# Reshaping a nanobody interface with PrtN

A tryptophan at the end of a helix, just ahead of a short loop, marks the site studied here on the pyocin activator protein PrtN from Rhodobacterales. The binder is a nanobody (VHH). All structures and binding effects below are computed, and none is measured.

Target sequence: MDTTELLLKHYGFRPYIPLAEAGSLWGHTEKTMKDKIDSGEIRLPYFTSDGKQKSVKLVRVANIATILDQRSAEADREFAKLWS

Starting nanobody, numbered sequentially rather than by an antibody scheme: DVQLVESGGGLVQPGGSLRLSCAASGRTFSLSNMGWFRQAPGKAREFVVAIAVLEGTHDAVSLEGRFTISRDNAKNTVYLQINSLRPEDTAVYYCASSSAYSGGEADEEEGYAYWGQGTLVTVSS

Here is the predicted structure of the unmutated complex.
């Protein structure tokens, strides 16, 4: 099972999810996520469903999967170092 | 549908160390933030330390780095290493896990959907 498929199961098979829900993987509220994305600290593009509705920010689950693959390998390596 | 079981609590001397474990069952452990909270007698439960899926650790500043979290995704287990134990560390320690819909910060109880039963750590005075 690849990361995109795993994340789709995790998010109820929605290919786009609210930024607020995505933020939980970083341990952040939507406000913190937005600030960090806007500053360039987190490379996760978000968009609104249309330009006239200003409350709902969405992200692509596939973009999260890419980030997770890169960071999951790093986290596992750091864990092994810490406990060796 | 996530179950968390803490272990490793007990009686320790001041200045000692202790390692707590939290075994998680159910799906998606690798996609969950894991956190440790504690509740001393007569006090509100307070944040200790957390590890997020994508941003590493979040520590309570007041605990001066004496508490270290780690996770082993292969064993579905998170650990809490407690060093330089003090009598004020006496508390029930709770493991917590987020869900896909948890909306709070990793250092807030609202960021967690699932909680263990707690394990008691007593530091003799």
């Amino acid at each position: 099972m690849d990361t995109t498929e795993l994340l789709l199961k995790h998010y109820g098979f929605r290919p786009y999810i609210p930024l607020a829900e995505a933020g939980s993987l970083w341990g952040h509220t939507e406000k913190t996520m937005k600030d960090k994305i806007d500053s360039g600290e987190i490379r996760l593009p978000y968009f609104t469903s249309d330009g006239k509705q200003k409350s709902v920010k969405l992200v692509r689950v596939a973009n999260i999967a890419t980030i997770l693959d890169q960071r999951s390998a790093e986290a596992d390596r750091e864990f092994a170092k810490l406990w060796s | 549908d996530v179950q968390l079981v803490e272990s490793g609590g007990g009686l320790v001397q001041p200045g000692g160390s202790l390692r707590l474990s939290c075994a998680a069952s159910g799906r998606t452990f690798s996609l969950s933030n894991m956190g440790w909270f504690r509740q001393a007698p007569g006090k509100a439960r307070e944040f200790v330390v957390a590890i997020a899926v994508l941003e590493g650790t979040h520590d309570a500043v007041s605990l001066e780095g004496r508490f270290t979290i780690s996770r082993d995704n292969a064993k579905n287990t998170v650990y809490l290493q407690i060093n330089s134990l003090r009598p004020e560390d006496t508390a029930v320690y709770y493991c917590a896990s987020s869900s896909a819909y948890s909306g709070g910060e990793a250092d807030e109880e609202e960021g967690y959907a699932y909680w263990g039963q707690g394990t008691l750590v007593t530091v003799s005075s």

Initially, the binder's CDR2 lies against that tryptophan, target Trp26, and its neighbour Leu25. CDR1 meets the target's first helix, while CDR3 reaches from target His10 to the Gly27–Thr29 loop. Each design makes replacements in the best sequence so far, called the incumbent.

## 1. p.Leu31Ile, p.Ala52Thr and p.Glu55Met

Binder Leu31 rests on target Leu6, Leu7 and His10. In CDR2, Ala52 and Glu55 touch target Trp26, and Glu55 also hydrogen-bonds to target His28 and pairs with Lys36. The predicted effect is negative. No reliable pose emerges, so contacts cannot explain the loss.

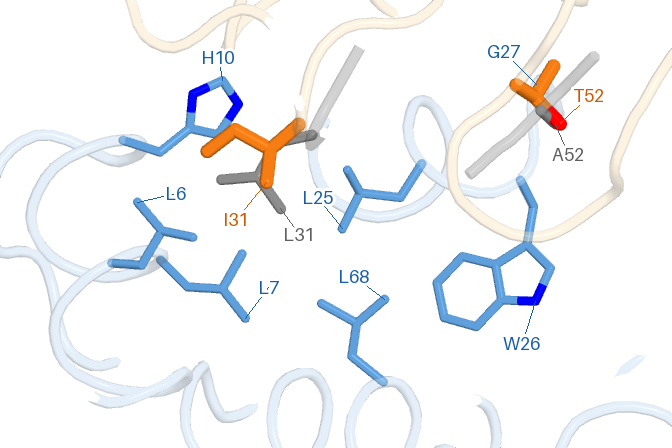
Binder p.Leu31Ile and p.Ala52Thr, with old side chains in gray and new ones in orange, near target Leu6, Leu7, His10 and Trp26 in blue. Each close-up shows one of several predicted models, with close polar atoms joined by dashes; the text counts only contacts that most of the models share.

## 2. p.Gly103Ala

Gly103 in CDR3 only grazes target Thr29. The prediction is essentially unchanged, and the starting design stays. Alanine meets target Ala20, a gain perhaps offset by lost contacts with target Glu21 and His28.

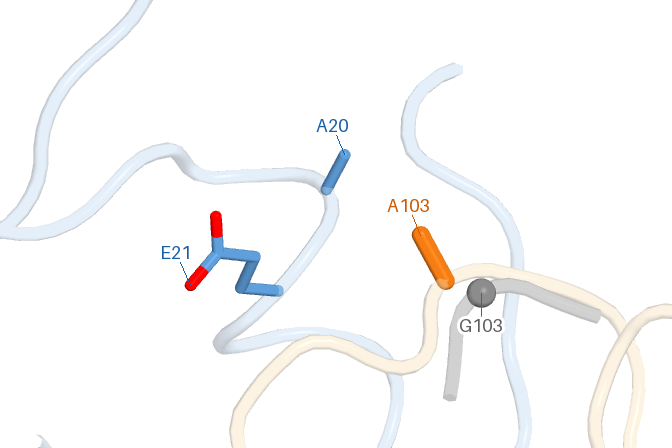
Binder p.Gly103Ala beside target Ala20 and Glu21.

## 3. p.Asn33Thr

Asn33 in CDR1 hydrogen-bonds to the backbone of target Ser24. The modelled interface improves greatly, making this design the incumbent. Threonine keeps that bond, and binder Thr28 gains one to target His10. The shorter, branched side chain may serve the same backbone partner while holding CDR1 in a better position.

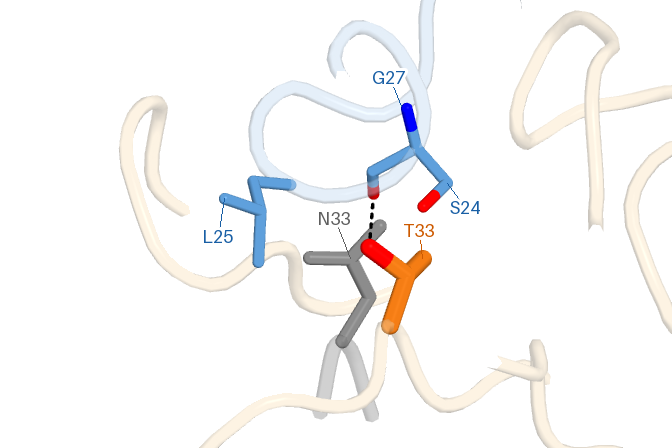
Binder p.Asn33Thr with target Ser24, Leu25 and Gly27.

## 4. p.Ala106Asn

Ala106 in CDR3 sits against target Gly27, their backbones hydrogen-bonded. This design comes out behind in the prediction. Asparagine preserves both contacts, but despite new packing elsewhere, binder Thr28 and His58 lose hydrogen bonds to target His10 and Trp26. The extra bulk may shift the binder.

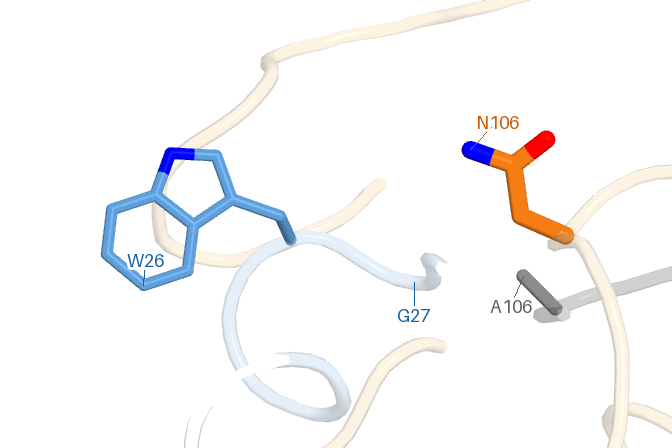
Binder p.Ala106Asn beside target Trp26 and Gly27.

## 5. p.Leu54Phe, p.Ala100Pro and p.Tyr101Gly

Binder Leu54 nestles among target Leu25, Trp26, Ile67, Leu68 and Arg71. In CDR3, Ala100 touches target His10 and Tyr11, and Tyr101 touches target Arg14 and Glu21. Together, the replacements are predicted to impair binding. Phenylalanine reaches target Ile64 but loses Arg71, proline keeps alanine's partners, and glycine gives up most of tyrosine's packing. Their separate costs are unresolved.

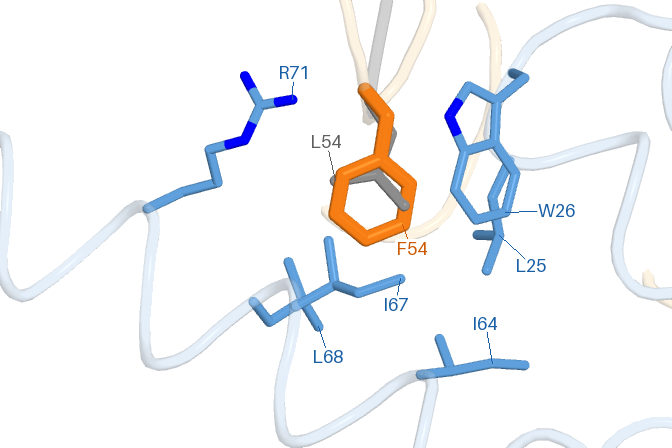
Binder p.Leu54Phe among target Leu25, Trp26, Ile64, Ile67, Leu68 and Arg71.

## 6. p.Leu54Arg

Besides filling that largely hydrophobic pocket, binder Leu54 pairs its backbone with that of target Leu25. The predicted effect is strongly negative, and the model finds no dependable placement. Burying a positive charge among nonpolar groups, close to target Arg71, is probably costly.

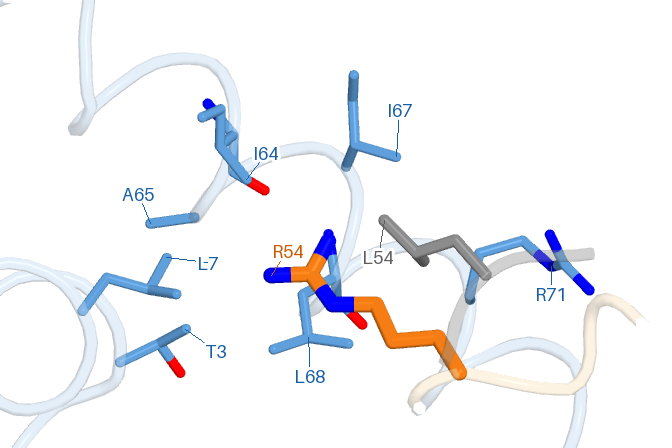
Binder p.Leu54Arg, laid onto the incumbent's pose, near target Ile64, Ile67, Leu68 and Arg71.

## 7. p.Tyr101Phe

Binder Tyr101 lies against target Arg14 and Glu21. Removing its hydroxyl leaves predicted binding about level, and the incumbent stands. Phenylalanine retains only the Arg14 contact, suggesting that the hydroxyl contributes little.

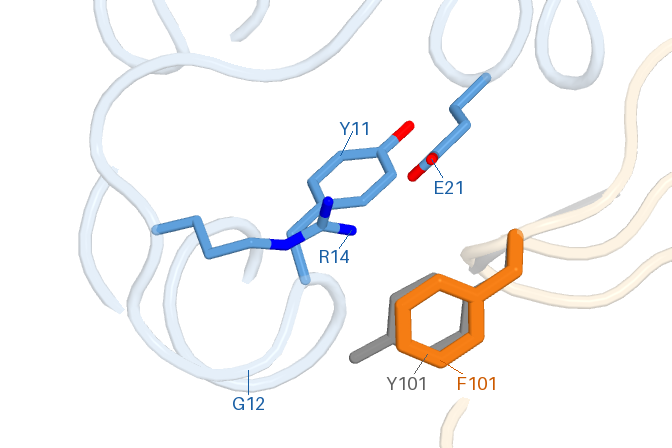
Binder p.Tyr101Phe with target Tyr11, Arg14 and Glu21.

## 8. p.Tyr101Val

The same binder tyrosine, spanning target Arg14 and Glu21, now loses its ring. The prediction hardly moves, and tyrosine is retained. Valine touches Glu21 alone, so an aromatic group appears dispensable here.

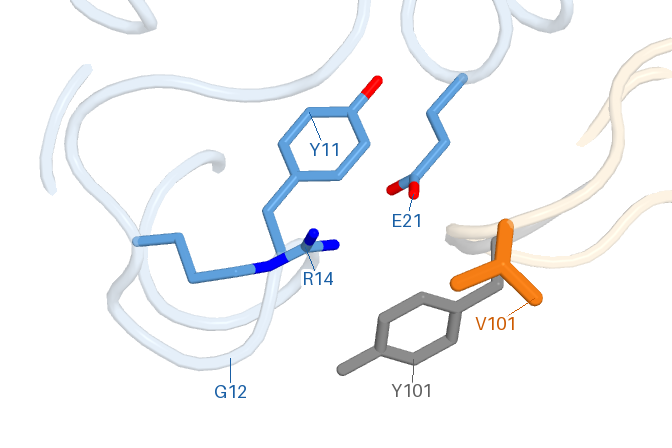
Binder p.Tyr101Val with target Tyr11, Arg14 and Glu21.

## 9. p.Glu55Lys, p.Tyr101Asp and p.Gly104Thr

Binder Glu55 engages target Trp26, His28 and Lys36, although it lies near the like-charged Glu41. Binder Tyr101 meets target Arg14 and Glu21, while Gly104 skims the target loop. The modelled interface deteriorates sharply. Lysine loses the salt bridge and hydrogen bond, aspartate sits against target Glu21, and threonine remains peripheral. Either charge change could be responsible.

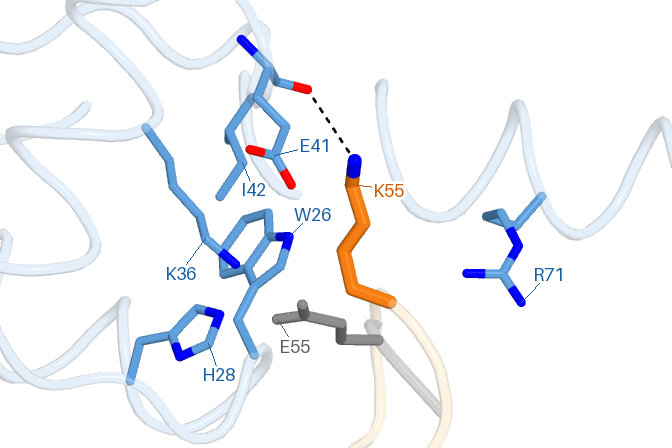
Binder p.Glu55Lys near target Trp26, His28, Lys36, Glu41 and Arg71.

## 10. p.Leu54Ile, p.Ser98Glu and p.Ala106Val

In the binder, Leu54 fills the pocket, Ser98 brushes target Ser24, and Ala106 lies on target Gly27. The combination falls far behind in the prediction, with no trustworthy pose. Crowding by the two enlarged CDR3 side chains is plausible but unproven.

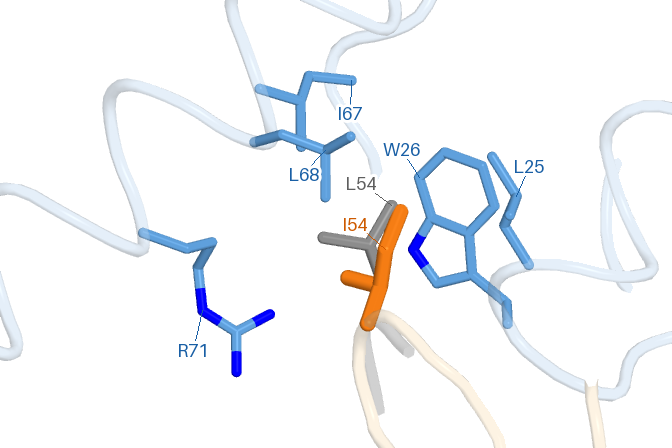
Binder p.Leu54Ile among target Leu25, Trp26, Ile67, Leu68 and Arg71.

## 11. p.Leu54Phe, p.Glu55Met and p.Glu105Asp

Binder Leu54 and Glu55 both touch target Trp26, while Glu105 in CDR3 hydrogen-bonds to target His28, Thr29 and Thr32. The modelled interface deteriorates. Phenylalanine keeps the pocket contacts, but methionine loses target His28 and Lys36, and the shorter aspartate holds only Thr29. The missing polar contacts may explain the decline.

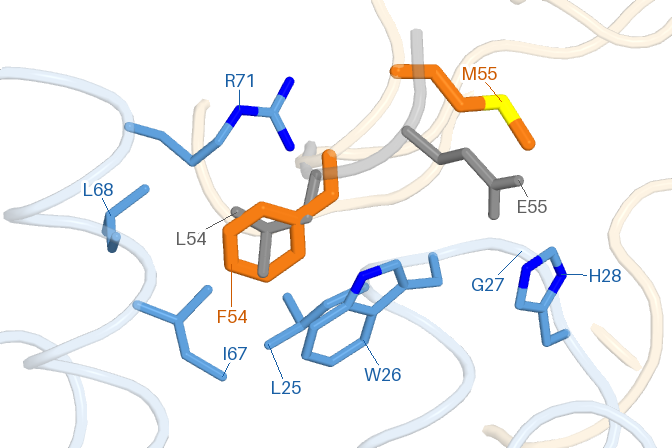
Binder p.Leu54Phe and p.Glu55Met near target Leu25, Trp26, His28 and Arg71.

## 12. p.Leu31Phe, p.Leu54Ile and p.Glu105Pro

Binder Leu31 contacts the target's first helix, Leu54 its pocket and Glu105 its loop. The predicted effect is positive, and all three replacements join Thr33 in the incumbent. Phenylalanine keeps target Leu6, Leu7 and His10 and also reaches Leu68. Isoleucine retains target Leu25, Trp26 and Leu68, while proline simply rests on Thr29.

Elsewhere, binder Glu55 gains a salt bridge to target Arg71, and the backbone of binder Ala100 bonds to target Arg14. Broader packing and a stiffer CDR3 may both help, but this design cannot apportion credit.

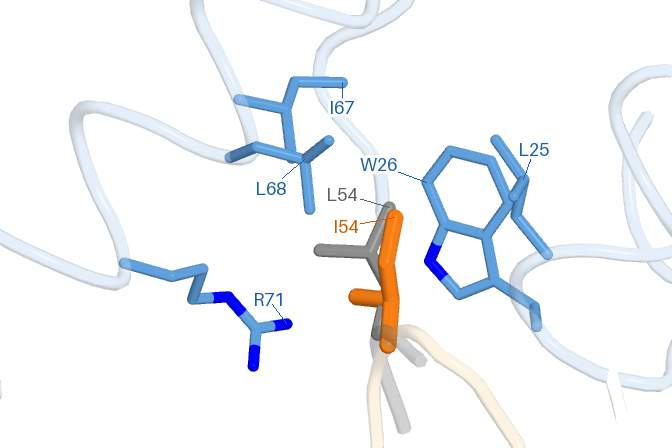
Binder p.Leu54Ile with target Leu25, Trp26, Ile67, Leu68 and Arg71.

## 13. p.Pro105Glu

Binder Pro105 touches only target Thr29. Restoring glutamate is predicted to impair binding, so proline stays. Hydrogen bonds to target His28, Thr29 and Thr32 return, but binder Ala100 loses its packing against target His10 and Tyr11. In this background, proline's influence on loop shape seems worth more than those bonds.

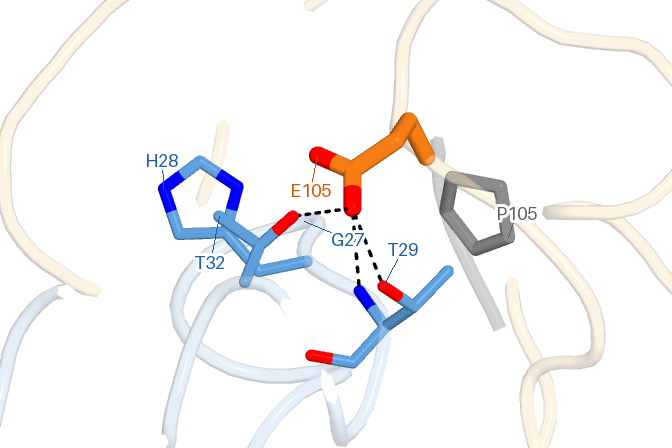
Binder p.Pro105Glu beside target His28, Thr29 and Thr32.

## 14. p.Ala106Leu

Binder Ala106 still pairs backbones with target Gly27. The prediction puts leucine far behind. It touches Gly27 without forming the backbone bond, and binder His58 loses its hold on target Trp26 and Gly27. The larger side chain probably props the chains apart.

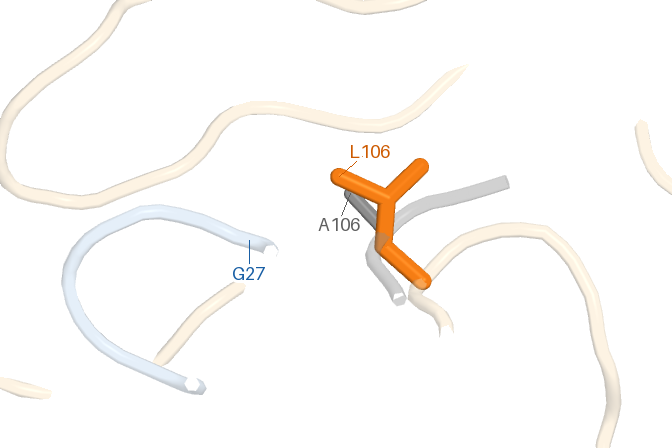
Binder p.Ala106Leu beside target Gly27.

## 15. p.Ala106Gly

This replacement removes the binder methyl group next to target Gly27. The modelled interface deteriorates severely. Glycine makes no lasting target contact, perhaps because the loop becomes too flexible. Alanine appears to offer both close approach and some backbone restraint.

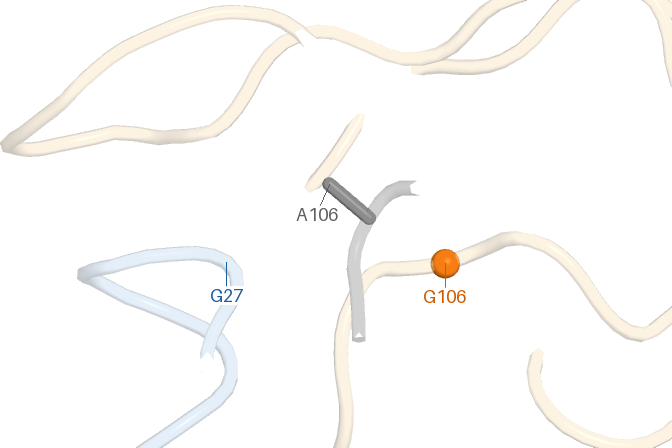
Binder p.Ala106Gly beside target Gly27.

## 16. p.Ala100Leu

Binder Ala100 fits against target His10 and Tyr11, its backbone bonded to Arg14. The predicted effect is heavily negative. Leucine keeps only His10, and neighbouring binder residues lose contacts with target Arg14 and Ser24. The space seems too shallow for it.

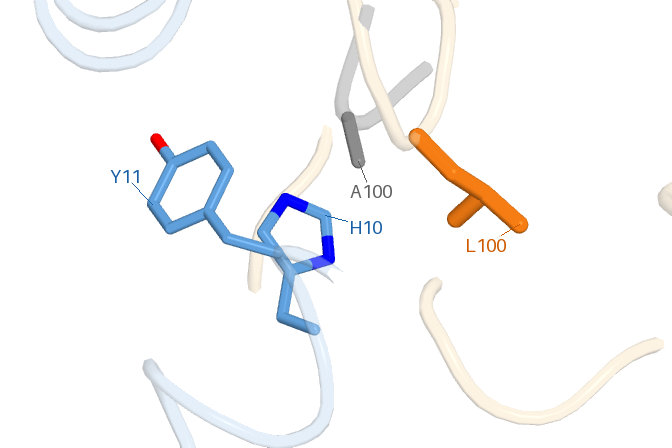
Binder p.Ala100Leu with target His10 and Tyr11.

## 17. p.Gly103Arg

Binder Gly103 now makes glancing contact with target Ala20, Glu21 and Ser24. Arginine is predicted to improve binding and enters the incumbent. It lies across target Pro18, Ala20 and Glu21, forming a salt bridge with the last. Reach and complementary charge probably supply what alanine lacks in design 2, although the backgrounds differ.

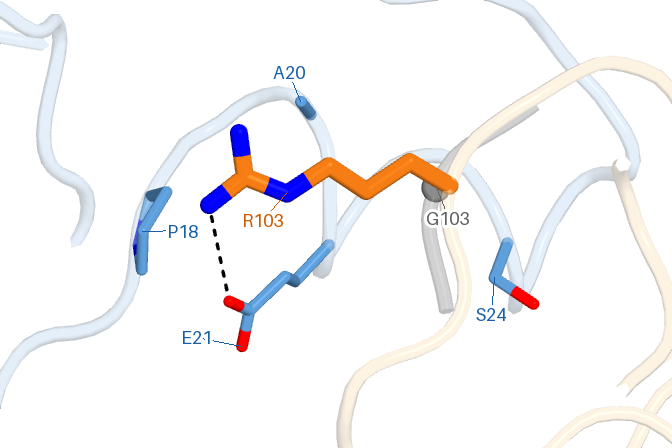
Binder p.Gly103Arg with target Pro18, Ala20, Glu21 and Ser24.

## 18. p.Ile54Met, p.Ala100Arg and p.Ser102Lys

Binder Ile54 occupies the pocket, Ala100 meets target His10, Tyr11 and Arg14, and Ser102 skirts target Ala20, Glu21 and Ser24. This set is predicted to impair binding greatly, and its pose is uncertain. Arginine may crowd position 100 as leucine seems to, but no replacement is isolated.

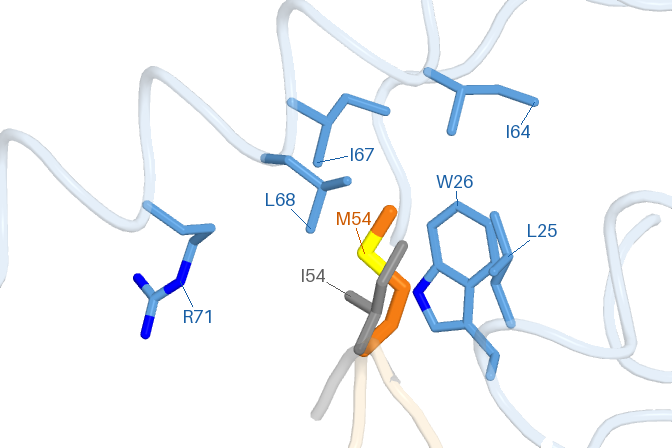
Binder p.Ile54Met among target Leu25, Trp26, Ile64, Ile67 and Leu68.

## 19. p.Tyr101Val

In the incumbent, binder Tyr101 leans on target Arg14 alone. The two designs come out about even in the prediction, so tyrosine stays. Valine contacts target Glu21 instead, and binder Ala100 loses its bond to Arg14. Again, the exchange appears to cost little.

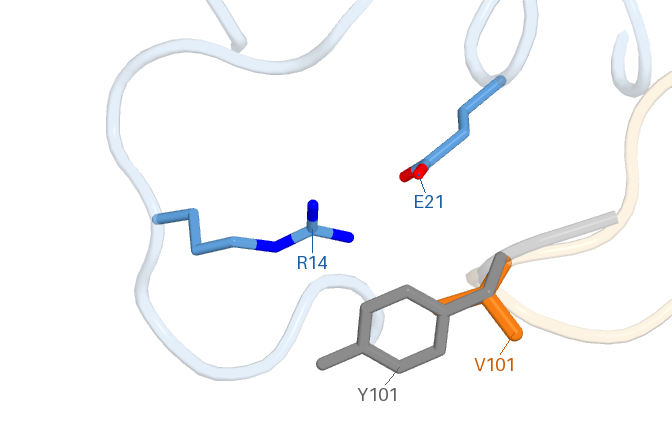
Binder p.Tyr101Val near target Arg14 and Glu21.

## What this target wants from a binder

Design 17 is the best overall and is far ahead of the start in the prediction. It carries p.Leu31Phe, p.Asn33Thr, p.Leu54Ile, p.Gly103Arg and p.Glu105Pro, and its interface is modelled with confidence.

Final sequence: DVQLVESGGGLVQPGGSLRLSCAASGRTFSFSTMGWFRQAPGKAREFVVAIAVIEGTHDAVSLEGRFTISRDNAKNTVYLQINSLRPEDTAVYYCASSSAYSRGPADEEEGYAYWGQGTLVTVSS

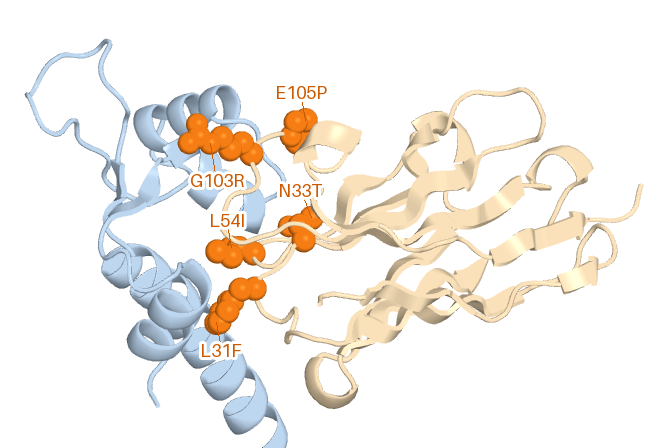
The whole final complex, with the target pale blue, the binder pale orange and the side chains that differ from the start as orange spheres.

The predictions favor a close fit to the target backbone from Ser24 to Gly27, with hydrogen bonds from binder Thr33, Val53, Ile54, His58 and Ala106. Hydrophobic packing flanks this stretch: binder Phe31 bridges the target's first helix and Leu68, while binder Ile54 sits beside target Trp26, though neither replacement is tested alone. Binder Glu55 supplies an acidic partner for target Arg71.

Single replacements give the clearest support to threonine at binder position 33, arginine at 103 facing target Glu21, proline at 105, and small alanines at 100 and 106. Position 101 tolerates tyrosine, phenylalanine or valine.

The predictions disfavor arginine in the pocket at 54, leucine's bulk at 100, and either enlarging or removing the side chain at 106. Replacing Glu55 also warrants caution, although that evidence comes only from combined replacements.